Q: The target is a SPOR domain-containing protein from Lysobacter, with this sequence: MPSYYLNRTPLANGAYQVHALGCPRLPLYRIHLGEFVHAADALHVALRHYARAEACPRCAAEQTRR

The starting minibinder is: MSKEERARRVKRLLKRNFRKQIEEMKRIGFSPENIAASERENPKIFEVIDNHSLDEIAAYFVKNGLVPSPAMFEASIAILEAEAAAEAQ

Co-folded model of the target and the binder:
Amino acid sequence: MPSYYLNRTPLANGAYQVHALGCPRLPLYRIHLGEFVHAADALHVALRHYARAEACPRCAAEQTRR
Amino acid sequence: MSKEERARRVKRLLKRNFRKQIEEMKRIGFSPENIAASERENPKIFEVIDNHSLDEIAAYFVKNGLVPSPAMFEASIAILEAEAAAEAQ
């Protein structure tokens, strides 16, 4: 099921990010945000459209916190 | 296919891909402000695409965070080309 995505730039920590599919650090600019079964439901559908966002470090691992 | 011909096709595919991404934002329901802000970046990127070689475009994309590395630029291009080939069937 996965997919995900997001970016279309920021970082240098004005955030956005997210990712998955075949990561290593995905872009080609991006968005998509579909599929899921976790990655904290594509980071709560990218925090309902920004106000920073985040996830990735090496591909949305945040959801694995106990 | 000539090297020039491939470059023109790749440039067309890059632009199509970036336009499609704006349509994704609309479908997901991003705010008009966020859509407009993101859409305003397309023409700047398209000017670079139109006026440079693929190598120069790759460097620009890496520098500006549009792709993480030159290798990922090439891999992304290959995927776009494969998708286009599948459409033609």
């Amino acid at each position: 099921m996965p997919s995900y995505y997001l970016n279309r730039t920021p970082l240098a920590n004005g955030a956005y990010q997210v990712h998955a599919l075949g990561c290593p650090r995905l872009p080609l600019y991006r968005i998509h945000l579909g599929e899921f079964v976790h990655a904290a439901d594509a980071l709560h559908v990218a925090l309902r459209h920004y106000a920073r966002a985040e996830a990735c470090p090496r591909c949305a691992a945040e959801q694995t916190r106990r | 296919m000539s090297k020039e011909e491939r470059a023109r096709r790749v440039k067309r595919l890059l632009k199509r891909n970036f336009r499609k991404q704006i349509e994704e934002m609309k479908r997901i329901g991003f705010s008009p402000e966020n859509i407009a802000a993101s859409e305003r970046e397309n023409p700047k990127i398209f000017e670079v695409i139109d006026n440079h070689s693929l190598d120069e475009i790759a460097a620009y994309f890496v520098k500006n965070g549009l792709v993480p590395s030159p290798a990922m630029f090439e891999a992304s291009i290959a995927i776009l080309e494969a998708e286009a080939a599948a459409e033609a069937q």

A: All the structures and binding outcomes here are computed, not measured.

Q: As a first step, does K20→E + I28→V in the binder weaken or strengthen binding?

A: It greatly weakens predicted binding. In the binder's first helix, I28 rests against target H49, while K20 has no lasting contact. The variant cannot be placed reliably on the target, so the contacts don't show which edit is responsible.

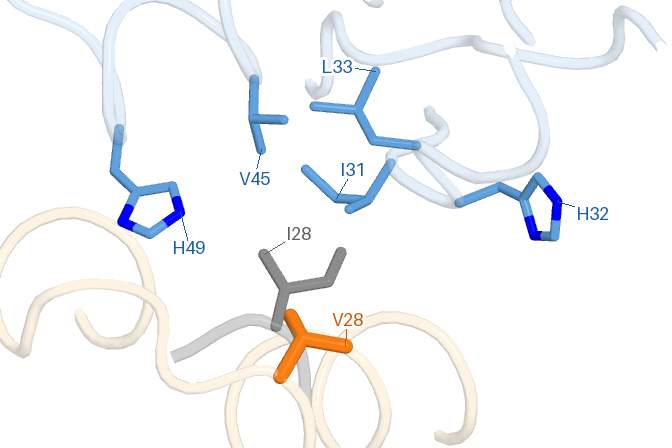
I28→V overlaid on the earlier pose near target V45 and H49, with the old side chain gray, the new one orange and target residues blue. Here and below, any dashes link polar atoms that lie close in one sampled model; a bond that most other predictions lack is treated as absent in the text.

Q: My colleague thinks I28→V + G29→I binds more poorly than the best design so far. Is that true?

A: The prediction agrees, by a wide margin. Binder G29 sits in a loop and only grazes target H49, and the variant has no dependable binding position. Isoleucine may restrict a turn that glycine allows, but its effect can't be separated from the valine's.

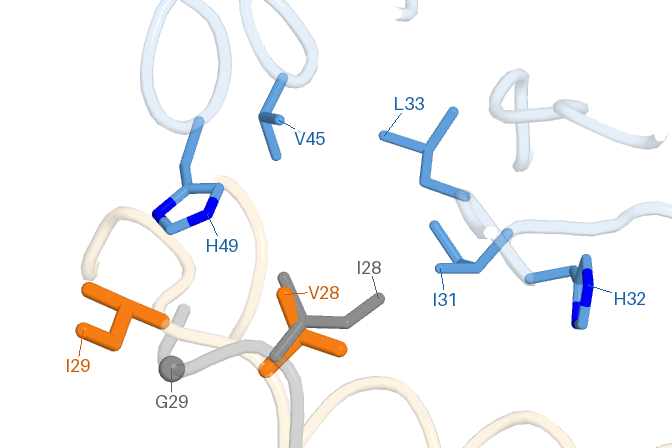
I28→V + G29→I overlaid on the earlier pose, near target I31, V45 and H49.

Q: Suppose someone swapped in L14→K + E41→Q. Would that be an upgrade?

A: No, a large predicted downgrade. Binder L14, in the first helix, and E41, in the second, merely brush target L28 and Y29, respectively. Such light contacts don't explain why the variant's placement becomes uncertain.

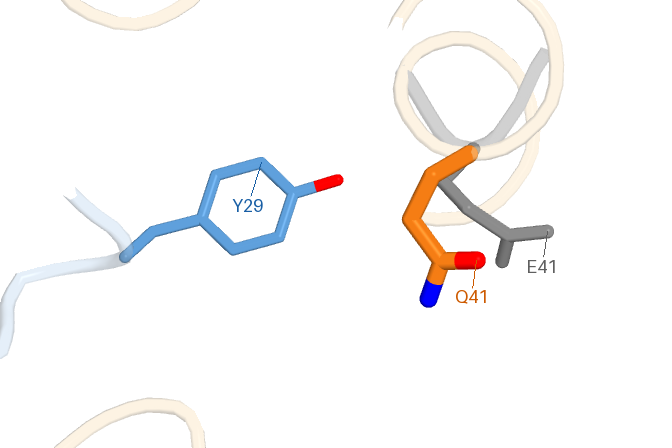
E41→Q overlaid on the earlier pose, beside target Y29.

Q: How does I28→V alone look for binding?

A: Poor; modelled binding deteriorates. Valine is one carbon smaller, and where isoleucine leans on target H49, it only skims that residue and V45. Binder I22 also loses contact with target R8. In this pose, the shorter side chain seems to lack reach.

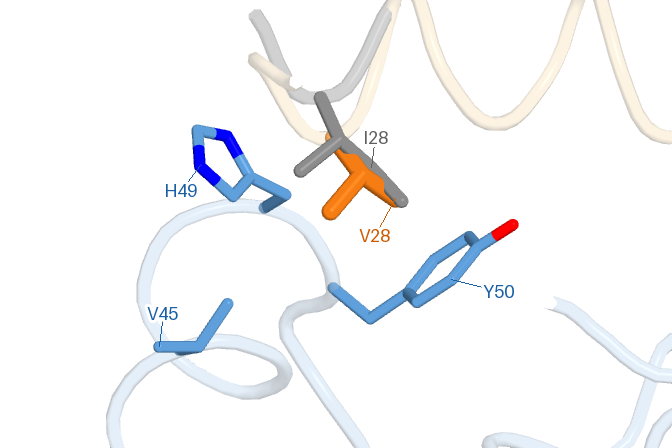
I28→V near target V45, H49 and Y50, with the old binder overlaid on the new pose.

Q: Should I prioritize Q21→N + I22→L when choosing which binders to make?

A: No, predicted binding falls sharply. Both first-helix residues lie against target R8, and binder Q21 also hydrogen-bonds to the backbone of target L28 and R30. Asparagine may be too short to keep those bonds, though there is no trustworthy pose to confirm it. The starting design is still the best so far.

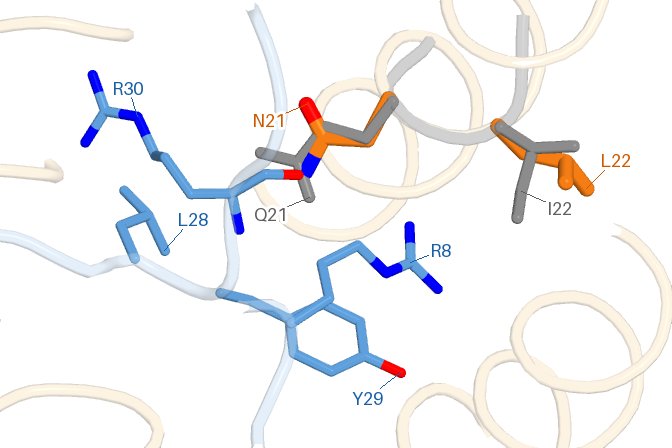
Q21→N + I22→L overlaid on the earlier pose, near target R8, L28 and R30.

Q: Describe how the Q21→E + E83→V variant binds compared with the best design so far.

A: It is predicted to bind more tightly, and both edits carry forward. The binder shifts on the target. Its residue 21 leaves target R8, L28 and R30 to lie against I31 and hydrogen-bond to the backbone of H32. In the binder's fourth helix, E83 has no steady partner, whereas V83 meets target Y29, whose ring suits a nonpolar neighbour.

Binder F18 gives up its hold on target R8, L28 and Y29. In exchange, binder N17 bonds to the backbone of target L28, and binder E24 settles against target R8 and I31. Neither edit can take sole credit.

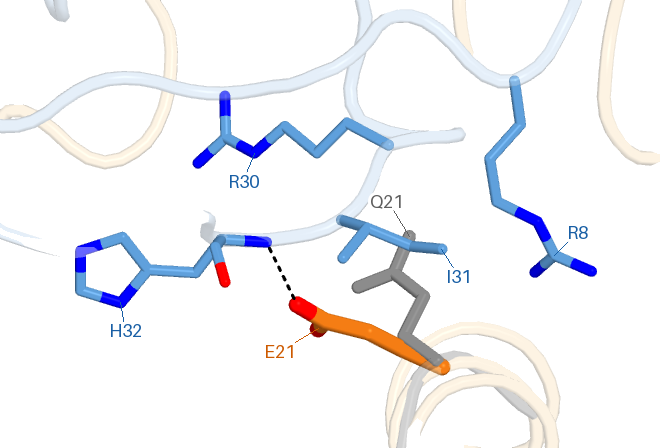
Q21→E near target R8, R30, I31 and H32, with the old binder overlaid on the new pose.

Q: Does F30→Y weaken or strengthen binding to the target?

A: It weakens it severely in the prediction. The binder's loop residue F30 nestles among target I31, L33 and H49, but with tyrosine no convincing complex emerges. That largely nonpolar site probably has no room or partner for the added hydroxyl.

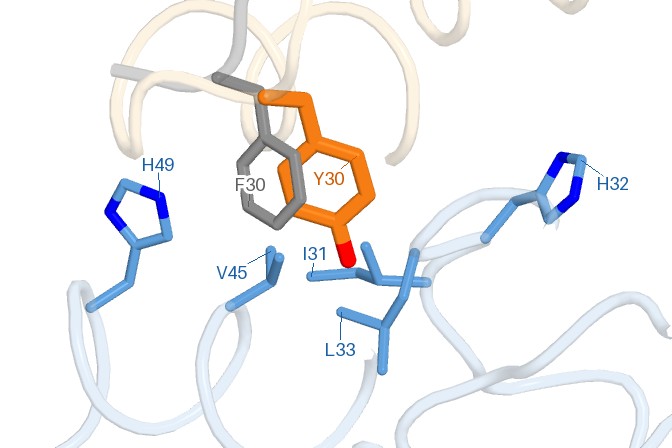
F30→Y overlaid on the earlier pose, among target I31, L33 and H49.

Q: My colleague expects I28→V, made on the best design so far, to bind more poorly. What is your opinion?

A: It is predicted to bind far more strongly, so V28 joins E21 and V83. Like isoleucine in this pose, valine contacts target H49 and Y50 and hydrogen-bonds to H49 through its own backbone. Elsewhere, binder E24 gains a hydrogen bond to target Y50, while binder N34 loses one to the backbone of target L33.

The same edit hurt the starting design. Plausibly, the shifted pose puts valine within reach of the target, and its smaller size lets the neighbouring residues fit better.

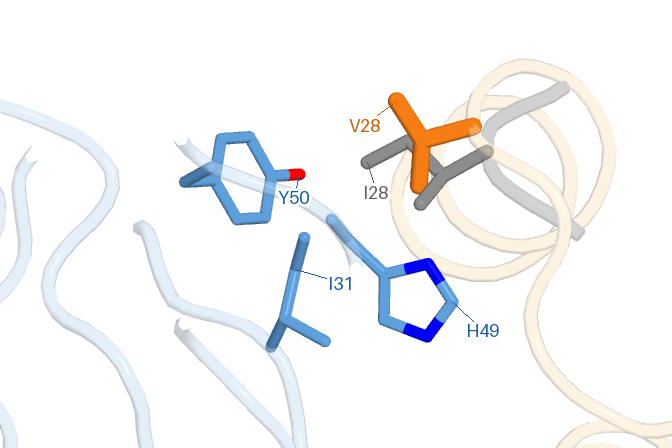
I28→V beside target I31, H49 and Y50.

Q: Suppose the next step swaps in L80→M. Is that an upgrade?

A: No, a steep downgrade in computed binding. In the binder's fourth helix, L80 sits against target Y29, whereas methionine meets target L28, as does binder F73. Binder E24 also stops resting against target R8. Branched leucine may support the tyrosine ring better than flexible methionine does.

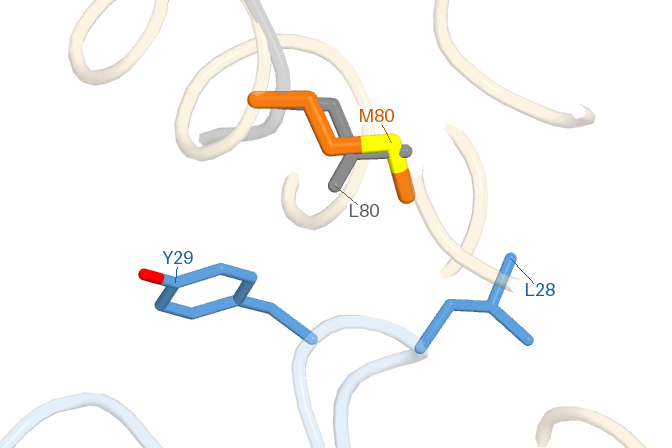
L80→M beside target L28 and Y29.

Q: How does E5→A + L66→V look for binding?

A: Unremarkable, with predicted binding about the same, so neither edit is kept. Binder position 5, in the first helix, has no steady contact either way. Loop position 66 hydrogen-bonds to target R30 through its backbone, which valine does too.

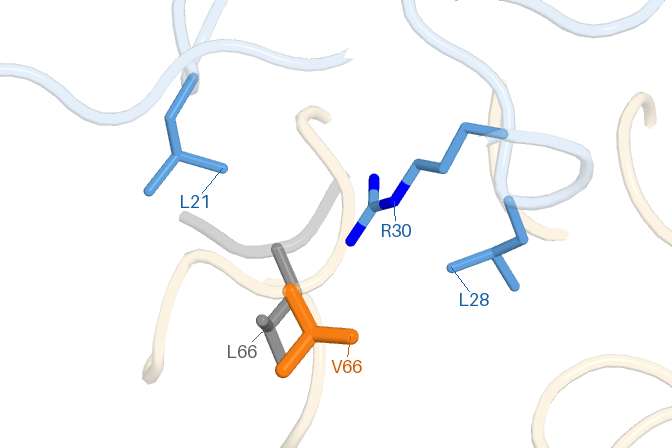
L66→V near target L21, L28 and R30.

Q: Should I prioritize E24→Y + P68→Q?

A: No, deprioritize it; expected binding falls. Tyrosine at binder position 24 still contacts target R8, I31 and Y50, but it lacks the charge for glutamate's salt bridge to R8. Binder V28 also loses contact with target Y50. In the binder's loop, Q68 touches target C23 and P24 as proline does. The lost salt bridge is a likely cost, though proline's rigidity may matter too.

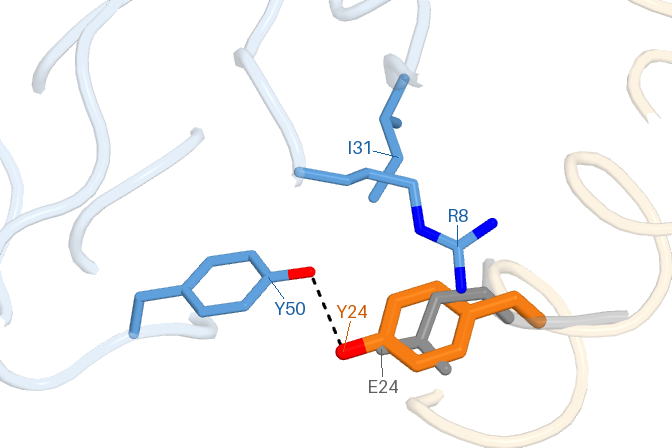
E24→Y beside target R8, I31 and Y50.

Q: Describe how L66→D + V83→L binds compared with the best design so far.

A: Much more weakly, according to the prediction. Binder D66 keeps the backbone bond to target R30 and adds a salt bridge, while binder L83 still meets target Y29. Binder G65 and F73 gain contacts too, although I79 loses target P27. The contacts don't readily explain so large a drop, and they show that an added salt bridge guarantees nothing.

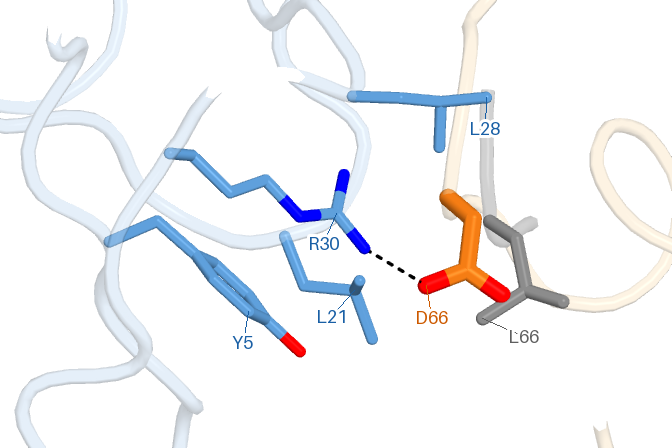
L66→D near target Y5, L21, L28 and R30.

Q: Does E21→Q + V28→L weaken or strengthen binding?

A: It weakens modelled binding greatly. The pose shifts, with binder Q21 and F18 resuming their starting contacts around target R8 and L28. The binder's new leucine keeps the backbone bond to target H49 but no longer nestles against H49 and Y50, and binder E24 loses its bond to Y50. This suggests that position 21 helps select the pose, though the bulkier leucine may contribute.

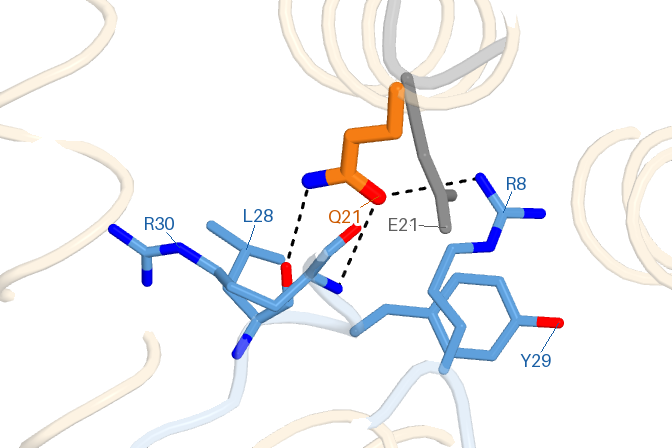
E21→Q near target R8, L28 and R30, with the old binder overlaid on the new pose.

Q: Is it true, as my colleague thinks, that Y60→K binds more poorly than the best design so far?

A: Yes, far more poorly in the prediction. Neither residue at this position in the binder's third helix makes steady contact with the target, so the interface offers no explanation. The tyrosine may support the binder's own fold.

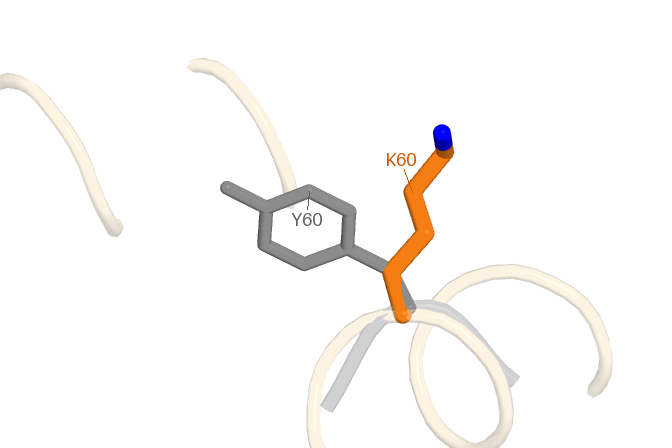
Y60→K with the old binder overlaid on the new pose and no target residue close enough to draw.

Q: Suppose someone swapped in K20→E alone. Would that be an upgrade?

A: No, the prediction makes it a wash, and K20 stays. Both side chains only graze target R8, probably too lightly for the charge reversal to matter.

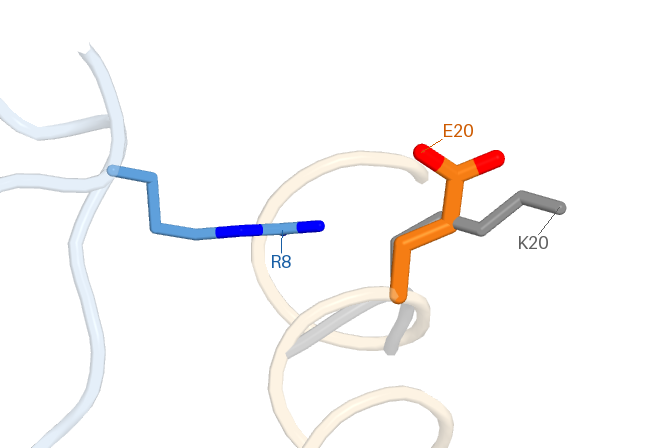
K20→E near target R8.

Q: How does E24→D + I79→F look for binding?

A: Very poor; computed binding drops steeply. Binder D24 retains the salt bridge to target R8 but, being shorter, loses the close fit against R8 and I31 and the bond to Y50. In the fourth helix, binder F79 keeps target Y29 but loses P27, while binder L80 and V83 both come off Y29. Charge alone may be insufficient at 24, and the big ring at 79 may displace its neighbours.

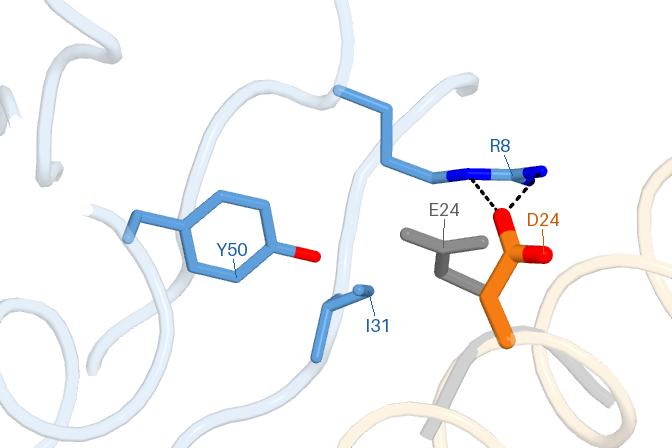
E24→D beside target R8, I31 and Y50.

Q: Should I prioritize E21→H + N34→M?

A: No, binding is expected to fall a long way. Binder E21 lies against target I31 and bonds to the backbone of H32, while N34, in the binder's second helix, just brushes target L33. The variant has no reliable placement. Losing the glutamate is the likelier cause, but this step doesn't isolate it.

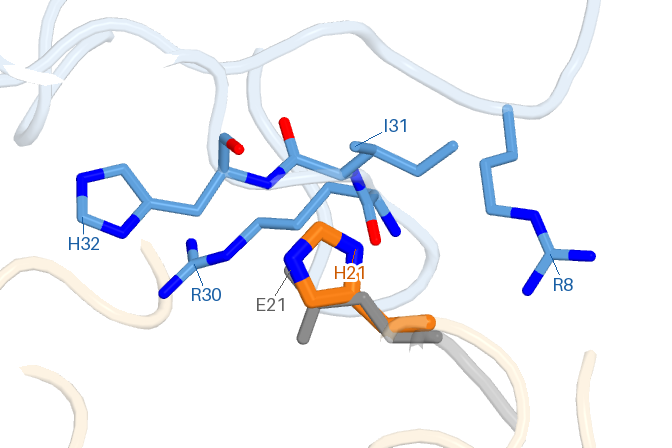
E21→H overlaid on the earlier pose, near target I31 and H32.

Q: Describe how F18→W + E21→I binds compared with the best design so far.

A: It is modelled to bind far more weakly, and where it sits is uncertain. Isoleucine's side chain cannot replace the hydrogen bond from binder E21 to the backbone of target H32. Binder F18 only skims target L28, but a larger tryptophan might crowd the area. Either edit could be responsible.

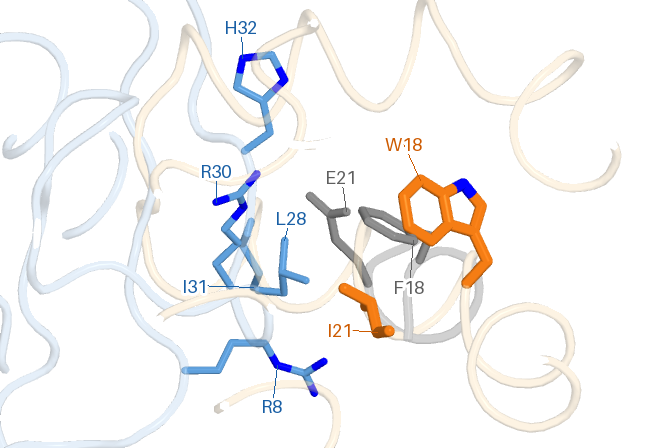
F18→W + E21→I overlaid on the earlier pose, near target L28, I31 and H32.

Q: Does M72→T + V83→E weaken or strengthen binding?

A: It sharply weakens predicted binding. Binder M72 stretches along target R25, L26 and P27, whereas threonine hardly reaches P24 and L26. Binder E83 loses valine's contact with target Y29. The pose shifts, and binder E21 loses target I31 and H32, suggesting that the fourth helix's nonpolar face helps hold the whole arrangement.

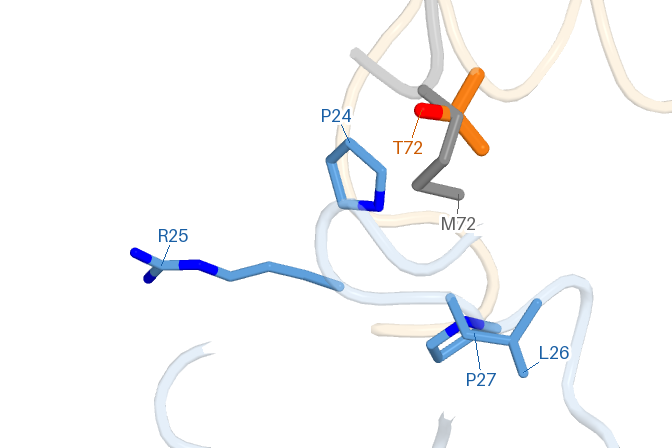
M72→T beside target P24, R25, L26 and P27.

Q: Which design is best overall?

A: The one carrying Q21→E + I28→V + E83→V, which has a confidently modelled interface and is predicted to bind far better than the start: MSKEERARRVKRLLKRNFRKEIEEMKRVGFSPENIAASERENPKIFEVIDNHSLDEIAAYFVKNGLVPSPAMFEASIAILEAVAAAEAQ

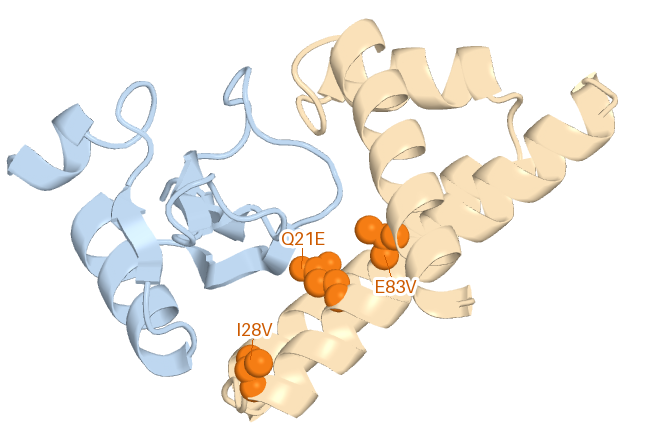
The final complex, with the target pale blue, the binder pale orange and side chains that differ from the start as orange spheres.

Q: What does this target want from a binder?

A: The predictions favor a grip on two areas. In the first, the binder's first helix and the following loop meet target R8, the strand from I31 to L33, and H49 and Y50. Glutamate at binder position 21 bonds to the strand's backbone, and glutamate at 24 has both the charge and the reach to engage target R8 and Y50. Binder M25 and F30 cover target I31, and compact valine is favored at 28 once the binder adopts this pose.

In the second, the target's loop from C23 to Y29 takes mostly nonpolar partners. Binder P68 and M72 lie along its first part, and I79, L80 and V83 gather around target Y29. Binder F61 and V67 meet target L28, whose backbone bonds to binder N17 and S76.

The predictions argue against tyrosine at binder position 30, methionine at 80 and lysine at 60, even though 60 lies outside the interface. With less certainty, because those edits came in pairs, they also discourage replacing E21 or E24, enlarging 28 or 79, and putting polar residues at 72 and 83.